Substitutions in a minibinder against a bacterial ArsR family transcriptional regulator

The target was a bacterial ArsR family transcriptional regulator, with the sequence: MARSKQSKCCPPHVCSTAKSGGGDIDFAAVAKALGHPLRLEIVAILKKSKTCICGDIVDQLPIAQATVSQHLKVLKKAGIIRGKISGPSTCYCLEPATIKQFKKQVQTLL

The starting binder was: SSAFDVLFASFADLDPEQLRKYSPKLADYVESLQAIYRRNKARRERGGDPFTEEEKKELREAFDGFLDELLKLLDADDARDG

Computed backbone of the complex, before any changes:
């Protein structure tokens, strides 16, 4: 994605995945984690920017850093995002396998 | 279905006004789902029938629209240019 913006604190390819792991998802936990307007905004930010540290997300939202951190923790626990430690910071990115599996299960409901 | 109930319950308490600022269509669908569910709940509490055929159709259409917009949000595409 040539148009993706990278956090200056995140190395290139920090979120690269060698192969889809497939692991099971907790559909209810994923749905619950996505059922919040601010968490949907965080997902949109990560979709557009490829990877962000918490500070990058805080800069884009009119909410406190502690609140952003709590939302990131919820998304991470649900498997929607993952964190990669990069020096003093954690780089967050979407977990593509979780997103793909959730879309597949949602479409089965239709 | 229990999967349907889980998905709907996850979005039942969303504030459509907060959603509207970044996805007006998503907010509209959430509002429609909430309205359909409230009407059905009130009728069922009075001992009325389960979902009518008209309500089932409304629910399917609103839920399909909701899911389409949600899935667009989750996709990695270029929809936000300009």
């Amino acid at each position: 994605m040539a148009r993706s913006k990278q956090s200056k604190c995140c190395p290139p390819h920090v979120c690269s995945t060698a192969k889809s792991g497939g692991g099971d998802i907790d559909f209810a936990a994923v749905a619950k984690a996505l059922g919040h307007p601010l968490r949907l905004e965080i997902v949109a930010i990560l979709k557009k920017s490829k990877t962000c540290i918490c500070g990058d997300i805080v800069d884009q939202l009119p909410i406190a850093q502690a609140t952003v951190s709590q939302h990131l923790k919820v998304l991470k626990k649900a498997g929607i995002i993952r964190g990669k430690i990069s020096g003093p910071s954690t780089c967050y990115c979407l977990e593509p396998a979780t997103i793909k599996q959730f879309k597949k299960q949602v479409q089965t409901l239709l | 279905s229990s999967a349907f109930d889980v998905l709907f319950a996850s979005f039942a308490d969303l504030d459509p006004e907060q959603l509207r600022k970044y996805s007006p269509k998503l907010a509209d669908y959430v509002e429609s789902l909430q309205a359909i569910y409230r009407r059905n709940k009130a009728r069922r509490e009075r001992g009325g029938d389960p979902f009518t055929e008209e309500e089932k159709k409304e629910l399917r259409e609103a839920f399909d629209g909701f899911l389409d917009e949600l899935l667009k949000l989750l996709d990695a595409d270029d929809a936000r240019d300009g």

All structures were predicted, and each effect came from comparing modelled interfaces rather than from measurement.

The first design changed binder Leu7 to Asp, Leu71 to Ala and Ala76 to Leu. These substitutions reduced predicted affinity and were dropped. Leu7, in helix 1, had rested against target Phe27, while positions 71 and 76 had grazed target Lys103 and Lys47, respectively. The variant could not be placed reliably, perhaps partly because a carboxylate suits an aromatic neighbour poorly.

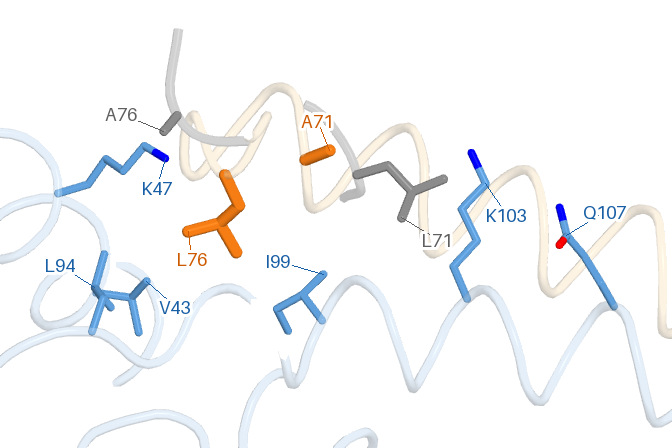
Ala76 to Leu and Leu71 to Ala, with old side chains gray, new ones orange, and target residues including Lys47 and Lys103 blue. Each close-up shows one of several predicted models, with close polar atoms joined by dashes; the text counts only contacts that most of the models share.

With binder Lys72 to Gln and Arg80 to Gln, the modelled interaction was roughly preserved. Position 72, in helix 4, still hydrogen bonded to target Lys47 through its backbone, which needs no particular side chain. Loop position 80 lost only a marginal contact with target Lys48. The starting binder was retained.

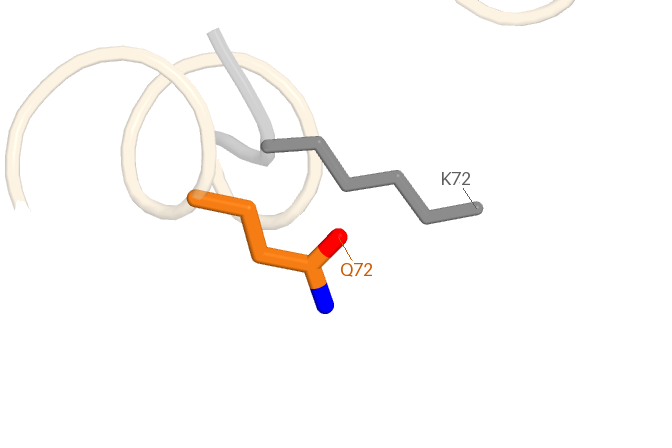
Lys72 to Gln, with no target residue near enough to draw.

Changing binder Ala3 to Val, Ser10 to Ala and Leu67 to Tyr appeared to impair predicted binding. Ala3 had met target Leu109, Leu67 had met target Val106, and Ser10 had lain against target Ala31 while hydrogen bonding to the target's Lys32 backbone. No dependable complex emerged to show which change mattered, and none was kept.

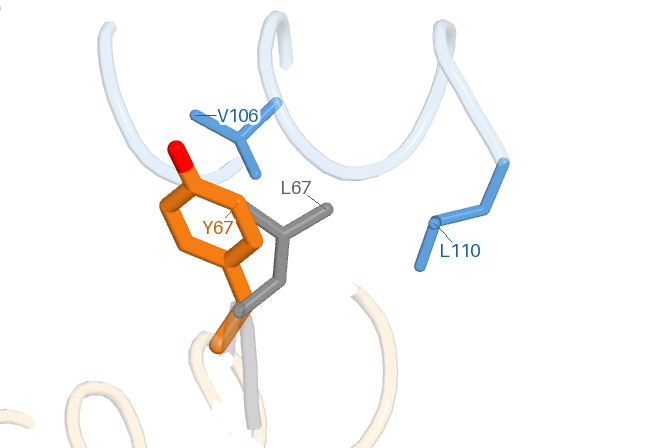
Leu67 to Tyr, overlaid on the earlier pose, with target Val106 and Leu110.

The binder with Phe11 to Ser and Lys72 to Tyr was expected to bind less avidly than the starting design, which stayed in place. Phe11, in helix 1, had covered target Leu34 and Gly35, where a helix gives way to a loop. The new arrangement was uncertain, but a small polar serine would plausibly leave that surface uncovered.

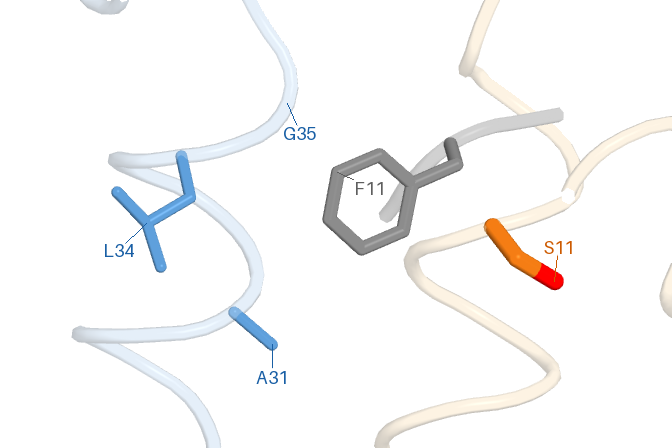
Phe11 to Ser, with target Ala31, Leu34 and Gly35.

Judged against the starting binder, Ala3 to Ile, Phe11 to Leu and Leu71 to Ile conferred diminished predicted binding and were discarded. The model found no convincing placement, leaving the fate of the contacts with target Leu109, Leu34 and Gly35 unknown. Every replacement was hydrophobic, suggesting that shape also mattered somewhere among these positions.

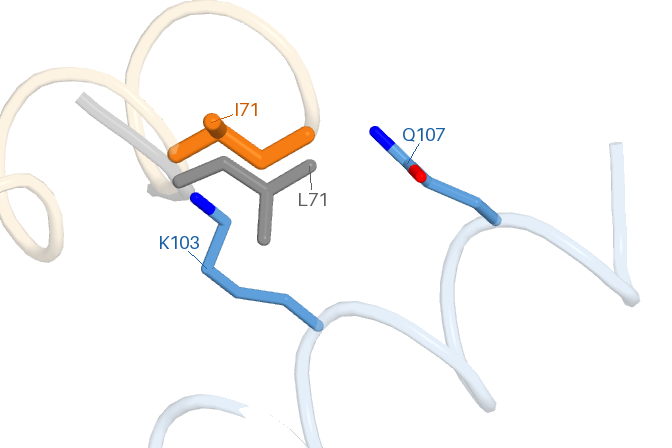
Leu71 to Ile, overlaid on the earlier pose, with target Lys103 and Gln107.

The binder substitutions Leu7 to Ile and Phe63 to Ile enhanced predicted affinity, giving a new best design so far. Ile7 stayed against target Phe27. In helix 4, Phe63 had made no consistent contact, whereas Ile63 settled against target Val106. The smaller branched side chain may have fitted that helix better, although neither substitution was tested alone.

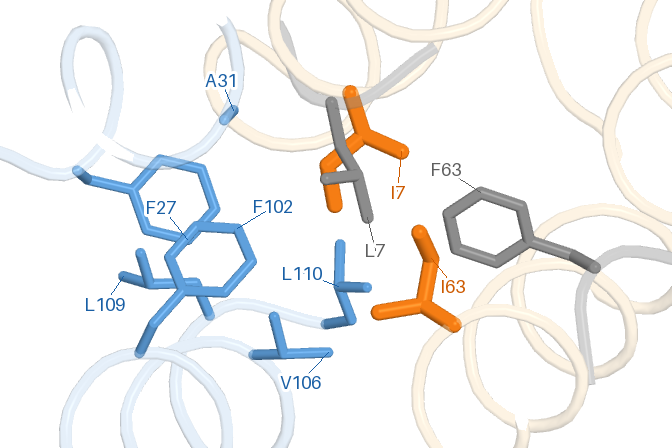
Leu7 to Ile and Phe63 to Ile, with target residues including Phe27, Phe102 and Val106.

In the variant with binder Leu19 to Ile, Asp68 to Val and Leu70 to Asn, the computed interaction was weakened. Position 19 moved from target Leu40 to Pro37, and Val68 could not keep the salt bridge to target Lys103. Leu70 had nestled against target Leu40 and Ile99, but polar Asn70 only skimmed the surface. Binder Phe11 and Leu14 also lost contacts. Lost charge pairing and nonpolar packing may both have contributed, and the design was dropped.

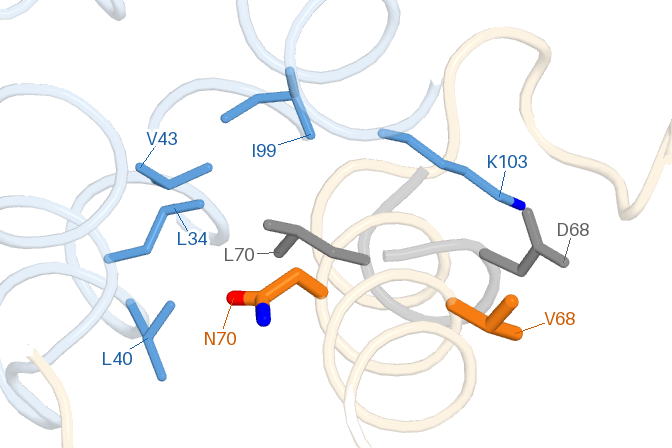
Leu70 to Asn and Asp68 to Val, with target residues including Leu40, Ile99 and Lys103.

Binder Leu71 to Pro, Leu73 to Met and Asp78 to Glu appeared to impair modelled binding and were not kept. The binder shifted, and position 71 left target Ile99 and Lys100 for Lys47. Met73 reached target Leu40, Glu41 and Ala44, while Glu78 brushed target Lys48. Proline may have disturbed helix 4, and the new contacts apparently did not compensate.

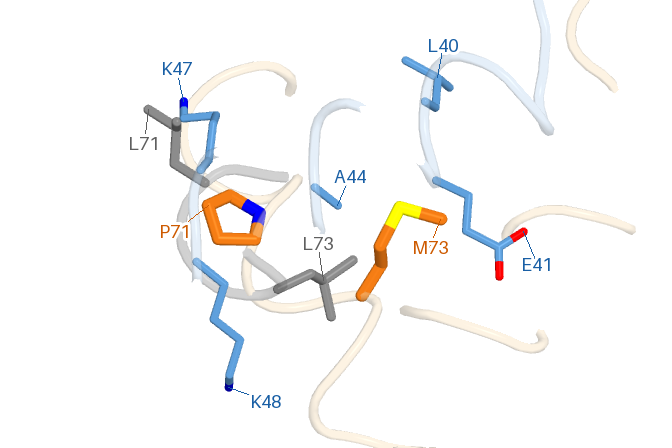
Leu71 to Pro and Leu73 to Met, with the old binder overlaid on the new pose near target Leu40, Ala44 and Lys47.

The binder with Leu14 to Ile and Lys21 to Arg was predicted to bind more avidly than the best design so far, and replaced it. Loop residue 14 kept its contacts with target Gly35 and Pro37 but left His36. Position 21, in helix 2, remained only lightly in touch with target Glu41. The contacts did not explain the gain.

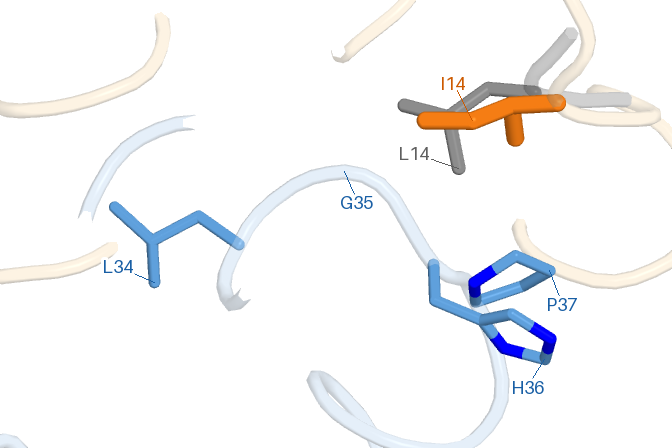
Leu14 to Ile, with target Leu34, Gly35, His36 and Pro37.

Against that design, binder Phe4 to Asn, Asp15 to Ser and Leu67 to Arg conferred diminished predicted binding and were set aside. Position 4 loosened from target Leu110, and position 15 lost a faint contact with target Pro37. Residue 67 traded target Phe102 and Lys103 for Val106 and Leu110, hydrogen bonding to the latter's backbone. Binder Phe11, Leu19 and Leu59 lost packing, which may have outweighed gains at Leu71 and Leu74.

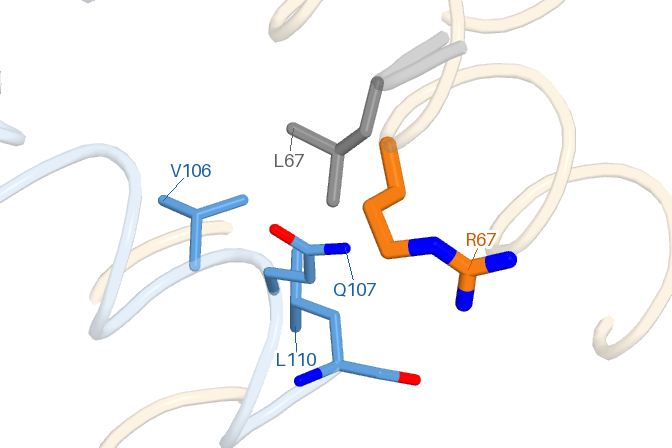
Leu67 to Arg, with the old binder overlaid on the new pose near target Val106, Gln107 and Leu110.

The binder substitutions Phe11 to Gln and Arg80 to Glu greatly reduced predicted affinity and were rejected. No reliable complex was obtained. Arg80 had lacked a stable target contact, so the likelier cause was removal of the Phe11 ring from target Leu34 and Gly35, consistent with the earlier serine and leucine variants.

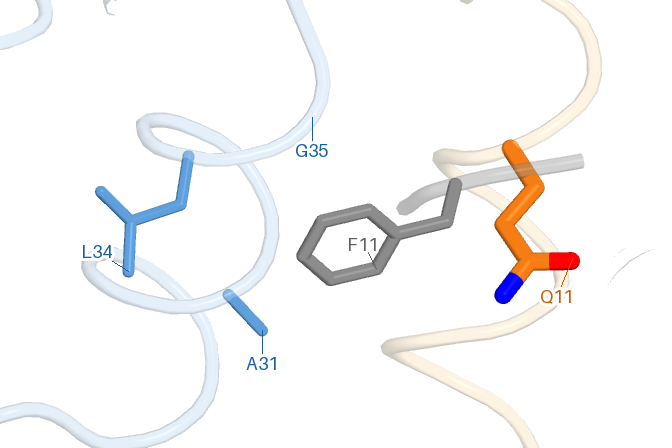
Phe11 to Gln, with target Ala31, Leu34 and Gly35.

With binder Phe4 to Ala, Val6 to Ile and Leu74 to Met, the modelled interaction was strengthened, and all were carried forward. Position 4 largely withdrew from target Leu110, while position 6 stayed on target Phe27 and Ala28. Met74, in helix 4, kept target Val43 and Leu94 and added Pro96 and Ile99. Binder Leu67 and Leu71 gained contacts in the same area. The longer, flexible methionine may have filled this nonpolar patch better, though its contribution was not isolated.

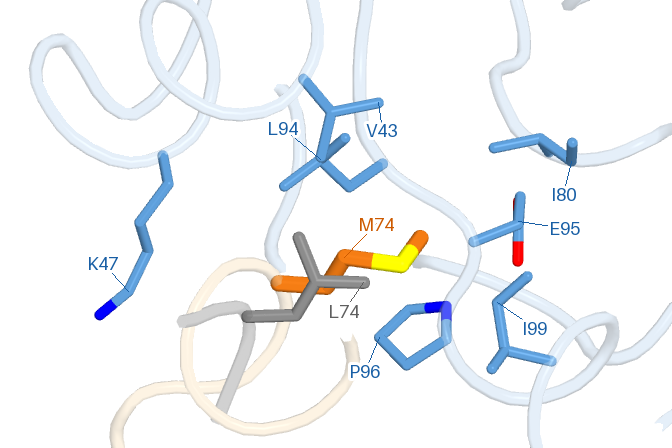
Leu74 to Met, with target residues including Val43, Leu94, Pro96 and Ile99.

Binder Ser10 to Gly and Leu73 to Ile appeared to have little effect on predicted binding and were not adopted. Gly10 gave up close packing with target Ala31 and the hydrogen bond to target Lys32. Meanwhile Ile73 gained target Ala44, and binder Phe66 gained target Leu34. Either the changes offset each other or these contacts mattered little.

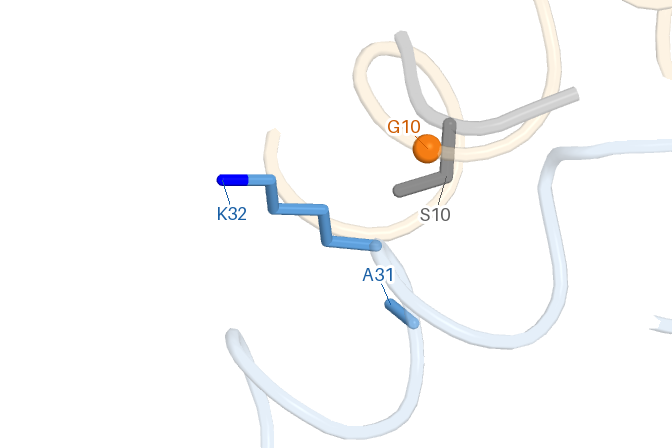
Ser10 to Gly, with target Ala31 and Lys32.

The binder with Ile6 to Phe, Ser10 to Trp and Ile63 to Met was expected to bind far less avidly than the best design so far, and was discarded. Position 6 exchanged target Phe27 for Ala31, Trp10 lay against target Ala31 and Lys32 without the hydrogen bond, and Met63 remained on target Val106. Since the glycine design had tolerated losing that bond, aromatic crowding along helix 1 seemed a likelier explanation.

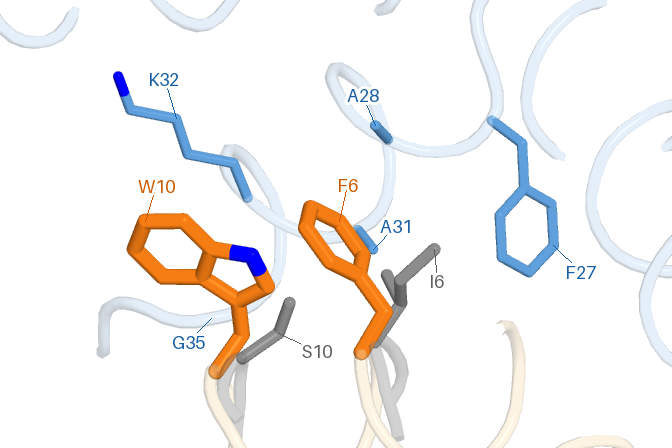
Ser10 to Trp and Ile6 to Phe, with target residues including Phe27, Ala28, Ala31 and Lys32.

Judged against the best design so far, binder Tyr22 to Leu, Lys56 to Arg and Asp64 to Val conferred improved predicted binding and were kept. Position 22, in helix 2, lost its hydrogen bond to target Glu41 but now packed against both Leu40 and Glu41. Arg56 just reached target Leu110. Position 64 gave up a salt bridge to target Lys103 and a hydrogen bond to target Gln107, leaning on Gln107 instead. Binder Ile7 gained target Phe102, and binder Leu70 gained target Leu40. Added nonpolar packing may have outweighed the lost polar bonds.

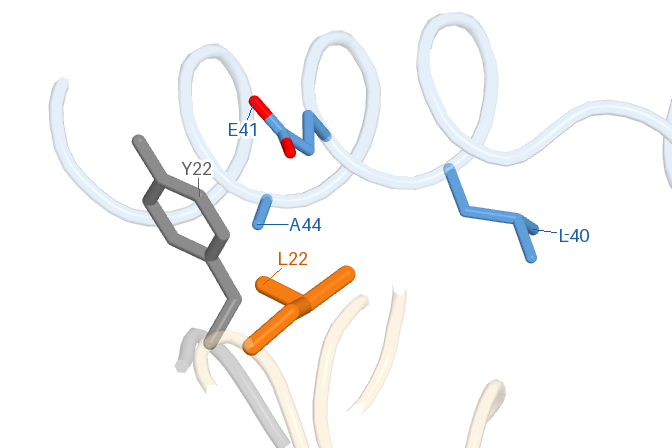
Tyr22 to Leu, with target Leu40, Glu41 and Ala44.

The binder substitutions Ile7 to Arg, Ile63 to Trp and Leu71 to Glu sharply reduced predicted affinity and were dropped. Position 7 lost target Phe27 and Phe102, and its helix 1 neighbours also lost contacts. Trp63 added target Phe102, and Glu71 formed a salt bridge with target Lys103, without rescuing the design. As with Asp7, a charge probably suited the aromatic patch poorly.

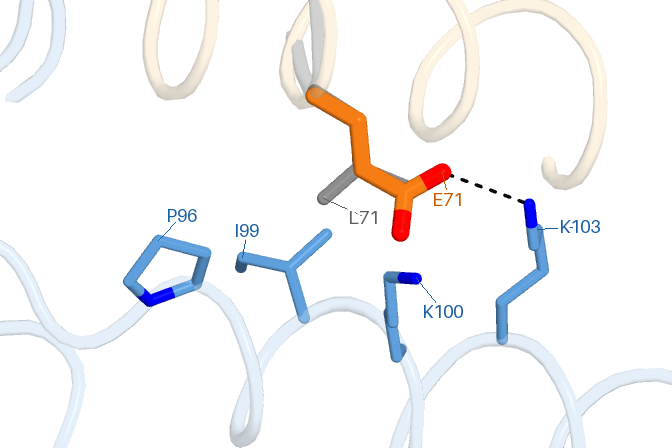
Leu71 to Glu, with target Pro96, Ile99, Lys100 and Lys103.

The best design overall carried Ala4, Ile6, Ile7, Ile14, Arg21, Leu22, Arg56, Ile63, Val64 and Met74. It had a confidently modelled interface and was predicted to bind far better than the start. Its sequence was: SSAADIIFASFADIDPEQLRRLSPKLADYVESLQAIYRRNKARRERGGDPFTEEERKELREAIVGFLDELLKLMDADDARDG

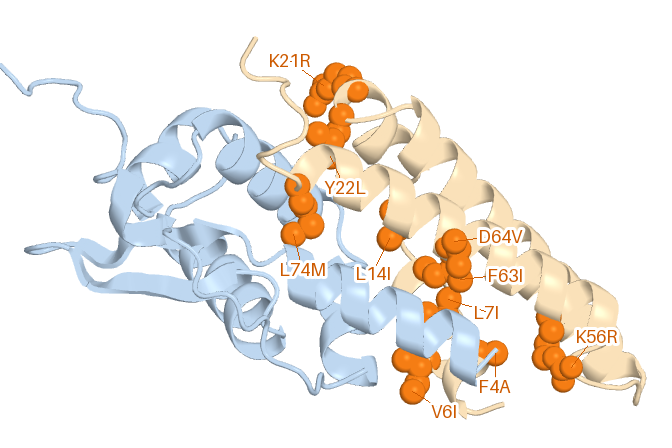
The whole final complex, with the target pale blue, the binder pale orange and side chains that differ from the start as orange spheres.

The predictions favored a largely hydrophobic binding face, although substitutions always came in groups, so individual preferences remained inferences. Along helix 1 and the following loop, they favored isoleucines at 6 and 7 against target Phe27, a small residue at 10 beside target Ala31, phenylalanine at 11 over target Leu34 and Gly35, and isoleucine at 14 by target Pro37. In helix 2, leucines at 19 and 22 covered target Leu40.

In helix 4, they favored isoleucine at 63 against target Val106, leucines at 67, 70 and 71 around target Ile99, and methionine at 74 between target Val43 and Pro96. Binder Asp68 supplied a salt bridge to target Lys103, whereas the polar bonds at binder positions 22 and 64 were dispensable. The predictions argued against replacing binder Phe11, putting charged or polar side chains at 7, 67, 70 or 71, placing large aromatics together at 6 and 10, and introducing proline into helix 4.